Interviewer: A methionine, surrounded by histidines and hydrophobic side chains, marks the site on our target, a Yippee domain-containing protein from Lamiales.

The target is: METTTLVRFDQNEDASFYLCRQCKTHVALQQELLHKIVHNHHGLFNNMVNVALGQNYAVVTDQITATASCINCNSNFGAKFISLKFETPAIKAGRFMIDMTNLLLWKGNRLVYAHTEEPVQNA

The starting 66-residue minibinder is: EEELKKLAIEKIKKAKFKNLTVESYKVSYFIDEDGYYVFLAIFYVLDENGKKEPVPYFIFIPKELQ

Predicted starting complex, target first:
């Protein structure tokens, strides 16, 4: 039986953080979101917790990424940049490109969908 | 931004994926903290089990072209 100690953020009125939409495992403080890409509902995250890394993919040897998923339920979030030939101020190895439609957001006193910030109906 | 998007698409068409079949992709962008466009594609590839997995690829466009 595999057991893992998950990171938990305090769920209080001053806290804001993202959760796995599927199982509500905490995955990132709100401030870790660096850029929101409105057109495709992705977000660039500086760091995440409780995320498992999967298979690496390489594009013409100048970028390597690993699939990023929920460590608790394996819901696919997106990918982590593992190796980059060229870095910019925003795109650096270690950062995550995440499909925010797979996340929820705790906003101090309510749970919302991360990409729309609309209330979760069964919250 | 359309001219930069066309350049980014041309770079994507030159990209190679090792041992993977690329099913589809979308090109998007954001503006970084220096005010420059950062273009990226989210490829959806099939793994060995037929599962779709997202693969982000950022497209470097030299600042002198922006």
């Amino acid at each position: 039986m595999e057991t893992t100690t998950l990171v938990r953020f305090d769920q209080n009125e001053d806290a804001s953080f993202y959760l796995c939409r599927q199982c509500k495992t905490h995955v990132a403080l709100q401030q870790e979101l660096l850029h929101k890409i409105v057109h495709n509902h992705h977000g660039l995250f500086n760091n995440m917790v409780n995320v498992a890394l999967g298979q690496n993919y390489a594009v013409v040897t100048d970028q390597i990424t690993a699939t990023a998923s929920c460590i608790n339920c394996n819901s696919n979030f997106g990918a982590k940049f593992i190796s980059l030939k060229f870095e910019t101020p925003a795109i650096k190895a270690g950062r995550f490109m995440i499909d925010m439609t797979n996340l929820l957001l705790w906003k101090g006193n309510r749970l919302v969908y991360a990409h729309t910030e609309e209330p979760v109906q069964n919250a | 931004e359309e001219e930069l998007k066309k350049l980014a698409i041309e770079k994507i068409k030159k990209a190679k994926f090792k041992n993977l079949t690329v099913e589809s992709y979308k090109v998007s962008y954001f503006i970084d903290e220096d005010g420059y466009y950062v273009f990226l594609a989210i490829f959806y590839v099939l793994d060995e089990n037929g599962k779709k997995e997202p693969v982000p690829y950022f497209i470097f466009i030299p600042k002198e072209l922006q």

Designer: Every structure and outcome here is a computed prediction, with nothing measured. Each variant mutates the binder, building on the best design so far.

Interviewer: Binder Phe30 rests against target His35, Ile37, Ala90 and Ile91. Would Phe30Tyr bind more weakly or more strongly?

Designer: Probably neither; the predictions are roughly equal, so Phe30 stays. Tyrosine keeps those contacts and hydrogen-bonds to target Thr88, but losses elsewhere may offset that.

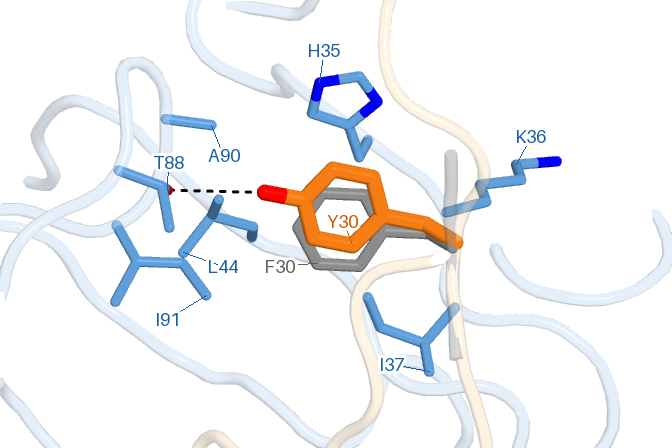
Phe30Tyr, old side chain gray and new orange, with target His35, Ile37, Thr88 and Ile91 in blue. In every panel, a dashed line is a polar contact in that particular model; the discussion ignores those that don't recur across predictions.

Interviewer: Pro56, in the binder's third strand, touches target Thr65, Ala79, Phe81 and Met97. Is Pro56Tyr deleterious?

Designer: No, it is predicted to be advantageous, and it is kept. Tyrosine hydrogen-bonds to target His42 and contacts Gly78, Ala79 and Met97. A ring with a polar tip probably suits this mixed surface.

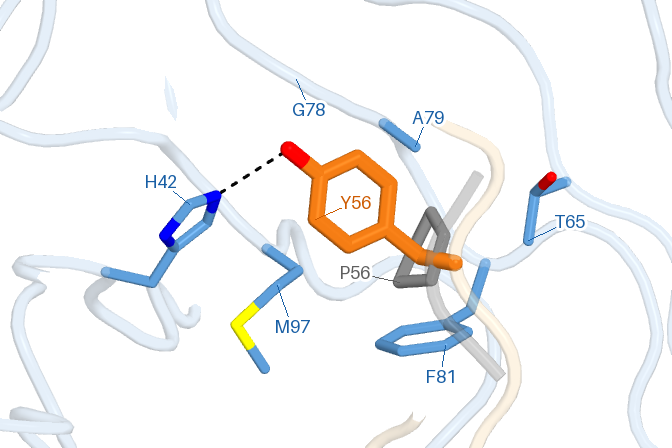
Pro56Tyr with target His42, Gly78, Ala79 and Met97.

Interviewer: Binder loop residue Ala15 grazes target Val59. True or false: Ala15Leu leaves binding about equal?

Designer: True, as modelled, so it is not kept. Leucine reaches target Val60, but binder Lys16 loses its backbone hydrogen bond there, perhaps an even trade.

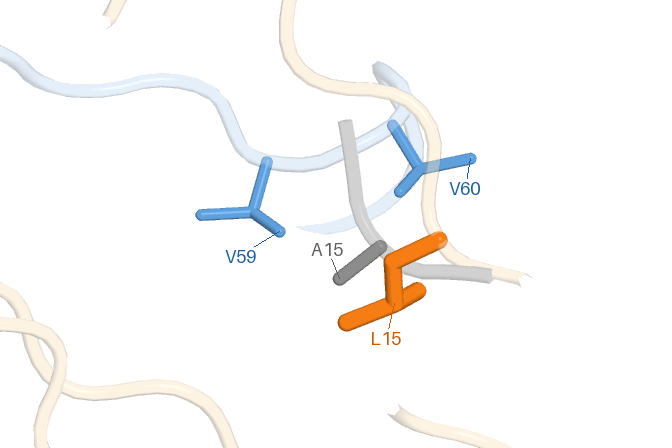
Ala15Leu with target Val59 and Val60.

Interviewer: Consider Glu1Met, Tyr29Phe, Tyr57His and Gln66Leu. The binder's ends make no lasting contact, its Tyr29 grazes target Ile37 and His39, and its Tyr57 touches target Val59 and Gln63. Would this variant outcompete the best design so far?

Designer: Plausibly yes, by a large predicted margin, and all four carry forward. His57 keeps those contacts and hydrogen-bonds to target Gln63, while binder Phe30 gains a backbone hydrogen bond to target His35. These bonds may help, but no mutation can be credited alone.

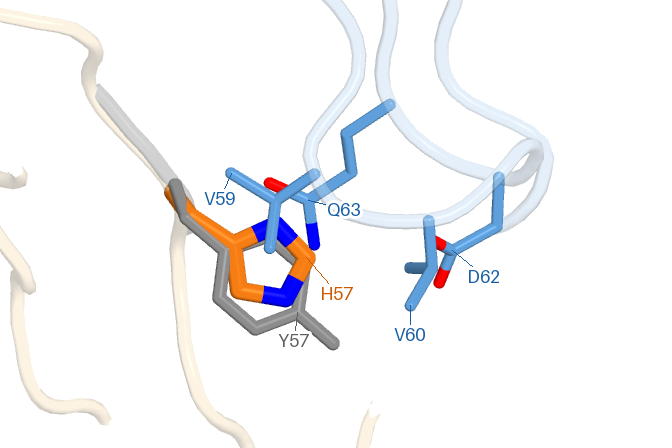
Tyr57His with target Val59 and Gln63.

Interviewer: How do Ile31Tyr, Tyr36Gln, Val45Ile and Glu53Asp together affect recognition? Among these strand residues, Ile31 touches target His35, Tyr36 touches target Phe86, and the others meet target Tyr57, Glu53 with a hydrogen bond.

Designer: Predicted recognition suffers greatly, and the variant is dropped. It has no reliable placement on the target, so contacts cannot explain why.

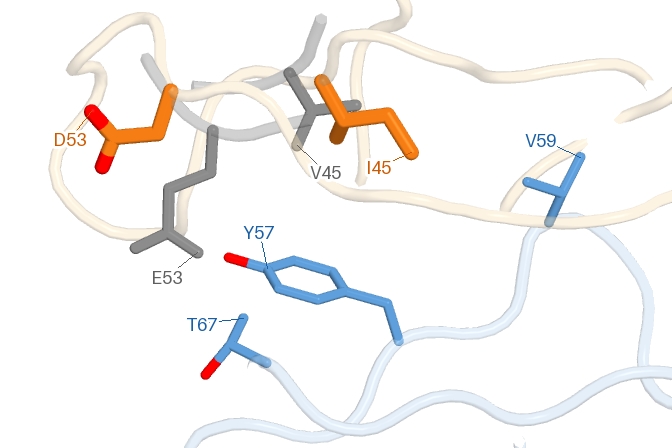
Glu53Asp and Val45Ile, overlaid on the earlier design's pose, with target Tyr57, Val59 and Thr67.

Interviewer: In the binder's loops, Lys18 skims target Ala58, Val59 and Thr61, and Asp34 touches target Pro89. Describe binding with Lys18Pro and Asp34Glu.

Designer: It is expected to be much as before, so neither stays. Pro18 has no steady partner, while the longer Glu34 also reaches target Thr88, apparently without net benefit.

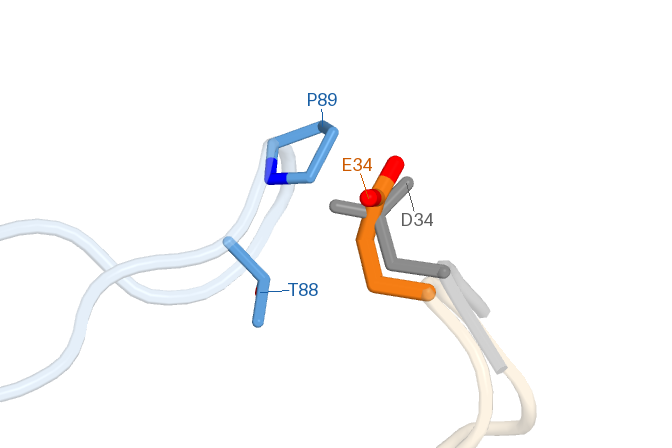
Asp34Glu with target Thr88 and Pro89.

Interviewer: Take Glu33His, Leu40Phe, Val45Phe and Tyr56Met. Glu33 hydrogen-bonds to target Thr88 and Ala90, and Tyr56 to target His42. Leu40 touches target Ile37 and Met97, and Val45 target Tyr57. Weaker or stronger?

Designer: Much weaker, the prediction says, so they are dropped. Those hydrogen bonds vanish and Phe45 loses contact, although Phe40 adds target His42. The missing bonds plausibly contribute.

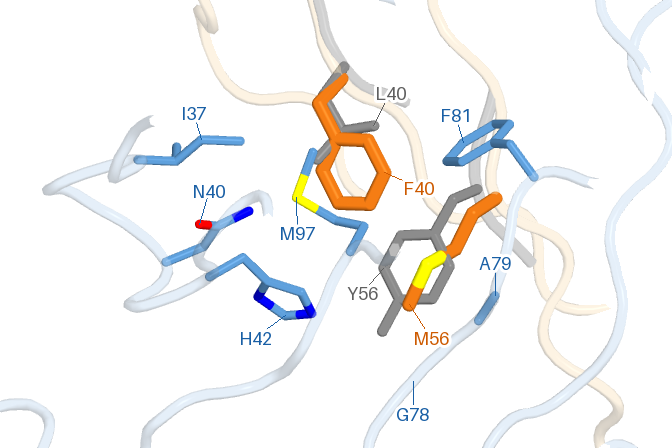
Tyr56Met and Leu40Phe with target Ile37, His42 and Met97.

Interviewer: Is combining Ala15Leu, Phe30Leu, Tyr36Asn and Glu53Arg deleterious? Ala15 grazes target Val60, and Phe30 covers target His35, Ile37, Leu44 and Ile91. Tyr36 meets target Phe86, and Glu53 bonds to target Tyr57.

Designer: Yes, severely so in the prediction, and none is kept. Leu30 misses target Leu44 and Ile91, while Asn36 and Arg53 make only glancing contact. Reduced hydrophobic coverage is one likely cause.

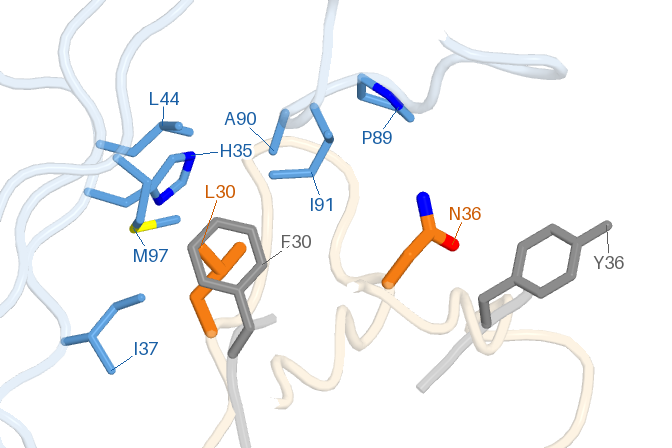
Phe30Leu and Tyr36Asn with target His35, Ile37, Leu44, Pro89 and Ile91.

Interviewer: Now Ser28Thr, Phe29Trp, Phe30Val and Tyr56Phe. The first two positions only brush the target, Phe30 covers its hydrophobic patch, and Tyr56 bonds to its His42. True or false: binding stays about equal?

Designer: False; predicted binding is worse, and the variant is set aside. Val30 nestles against target Ile37 alone, and Phe56 lacks the hydroxyl for the hydrogen bond. Either loss could matter.

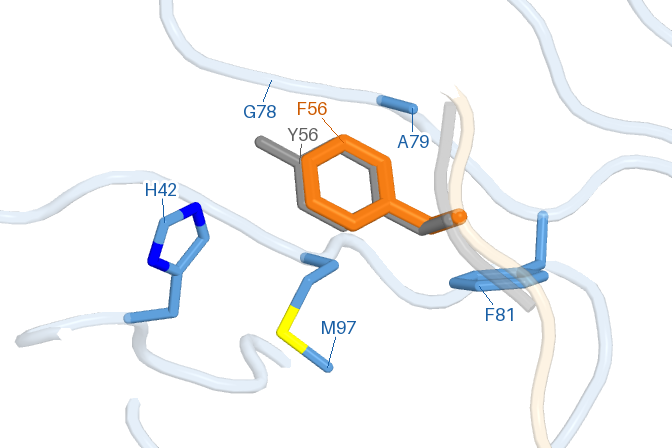
Tyr56Phe with target His42, Phe81 and Met97.

Interviewer: Binder Val38 touches target Ile91, and binder Phe60 touches target Phe86 and Ile91. Would Val38Trp with Phe60Leu outcompete the best design so far?

Designer: No, it is predicted to lose heavily and is discarded. Trp38 adds target Thr88, but Leu60 loses contact. Tryptophan may crowd the patch, or leucine may fall short of it.

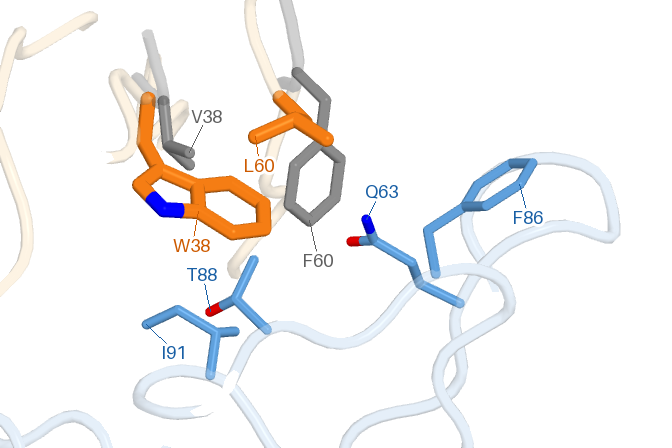
Val38Trp and Phe60Leu with target Phe86, Thr88 and Ile91.

Interviewer: Lys6, in the binder's helix, has no lasting target contact. What does Lys6Arg do to recognition?

Designer: Modelled recognition looks essentially the same, so lysine stays. Arginine keeps the charge and makes no steady contact either, which probably explains it.

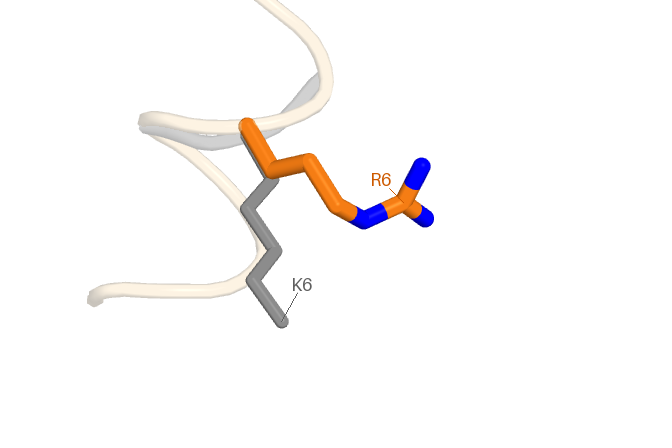
Lys6Arg, with no target residue close enough to draw.

Interviewer: Binder Pro54, in the third strand, and Glu64, in a loop, also lack steady contacts. How does a variant with Pro54Ile and Glu64Ser bind?

Designer: More tightly, by prediction, and both are kept. Neither new residue engages the target. Binder Phe60 gains target Thr88 while other contacts go, so the contacts offer no clear explanation.

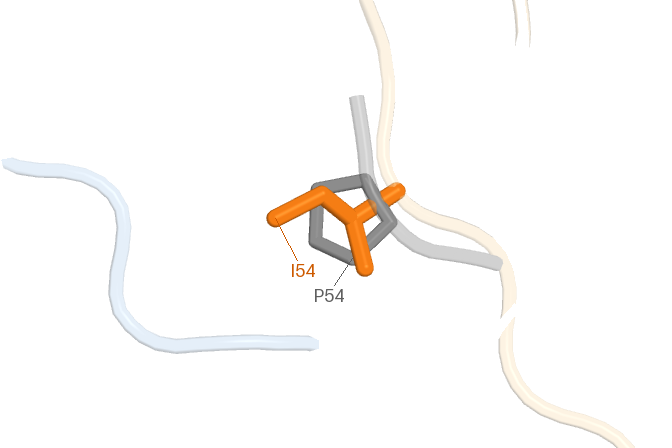
Pro54Ile, with no target residue near enough to show.

Interviewer: Val38, in the binder's second strand, leans on target Ile91. Would Val38Ile bind more weakly or more strongly?

Designer: Probably neither; the computed outcome is roughly equal, and valine stays. Isoleucine meets the same partner, suggesting that a little extra bulk is tolerated.

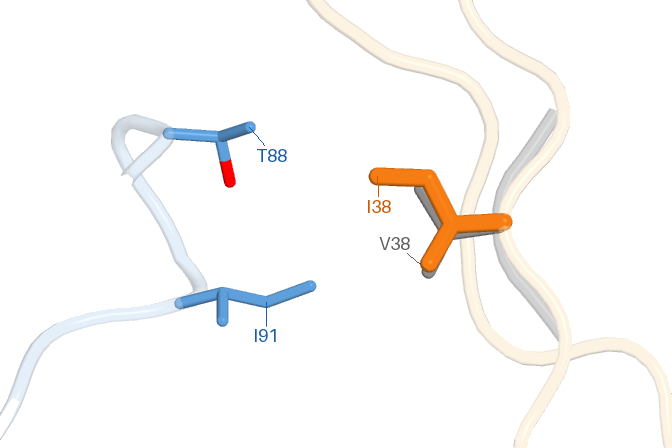
Val38Ile with target Thr88 and Ile91.

Interviewer: Is Phe30Val with Phe58Glu deleterious? Phe30 still covers its patch, while Phe58 touches target Phe81, Ile91 and Met97, its backbone bonding to target Gln63.

Designer: Yes, strongly so as modelled, and both are rejected. Val30 covers less, and Glu58 keeps the backbone bond but loses target Met97. Placing a charge among hydrophobic residues is probably costly.

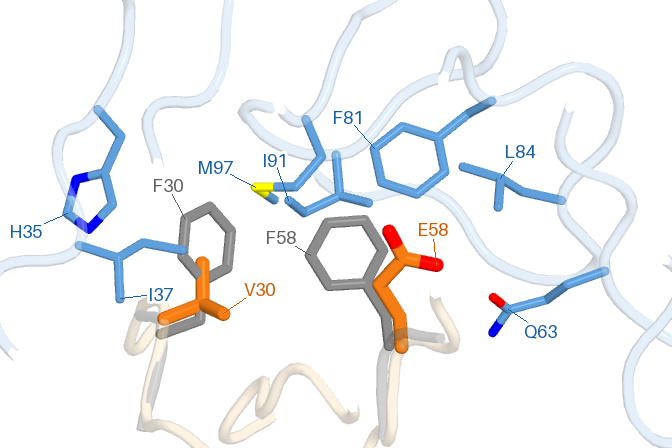
Phe58Glu and Phe30Val with target Ile37, Phe81, Ile91 and Met97.

Interviewer: Consider Ala15Leu, Glu33Asp, Asp34Gly and Lys51Glu. Ala15 skims target Val59 and Val60, Glu33 and Asp34 meet the target loop around Thr88 and Pro89, and Lys51 has no steady partner. True or false: binding stays about equal?

Designer: False; predicted binding is better, and all four stay. Leu15 contacts target Val60, Asp33 preserves the hydrogen bonds to target Thr88 and Ala90, Gly34 only brushes the loop, and Glu51 remains free. Binder Phe30 gains target Met97. The fit may be closer, but credit cannot be assigned, and Ala15Leu alone looked neutral earlier.

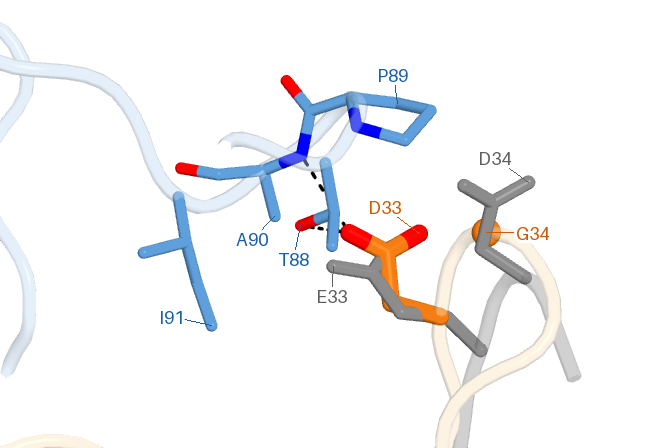
Glu33Asp and Asp34Gly with target Thr88, Pro89 and Ala90.

Interviewer: Take Lys16Phe, Phe30Tyr, Gly34Arg and Phe58Ile. Lys16's backbone bonds to target Thr61, Gly34 skims target Thr88 and Pro89, and both phenylalanines reach target Ile91 and Met97. Would this variant outcompete the best design so far?

Designer: No, it is expected to lose by far, so none is kept. Arg34 touches target Pro89, but Phe16 loses the backbone bonding, and neither Tyr30 nor Ile58 reaches target Met97. Those losses may add up.

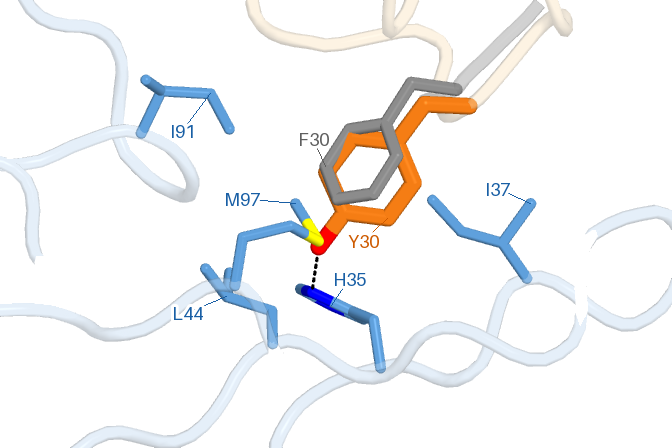
Phe30Tyr with target His35, Ile37, Leu44, Ile91 and Met97.

Interviewer: Which design is best overall?

Designer: The one carrying Glu1Met, Ala15Leu, Tyr29Phe, Glu33Asp, Asp34Gly, Lys51Glu, Pro54Ile, Pro56Tyr, Tyr57His, Glu64Ser and Gln66Leu. It is predicted to bind far better than the start, with a confidently modelled interface.

Its sequence is: MEELKKLAIEKIKKLKFKNLTVESYKVSFFIDDGGYYVFLAIFYVLDENGEKEIVYHFIFIPKSLL

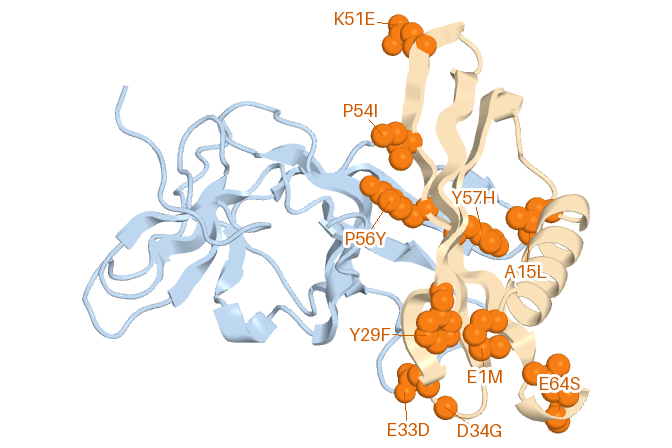
The final complex, target pale blue and binder pale orange, with side chains that differ from the start as orange spheres.

Interviewer: What does this target want from a binder?

Designer: The predictions favor aromatic rings over the hydrophobic surface around target Ile91 and Met97: phenylalanines at binder positions 30, 58 and 60, supported by modest aliphatic residues at 38 and 40. Tyrosine at binder position 56, bonding to target His42, is the only gain traced to a single mutation.

Around that core, they favor hydrogen bonds from binder His57 to target Gln63, from an acidic residue at binder position 33 to target Thr88 and Ala90, and from the backbones of binder Lys16 and Lys18 to target Thr61 and Val59.

They disfavor replacing the core rings with smaller or charged side chains, removing the hydroxyl of binder Tyr56, or putting tryptophan at 38, although each of these warnings rests on combined mutations.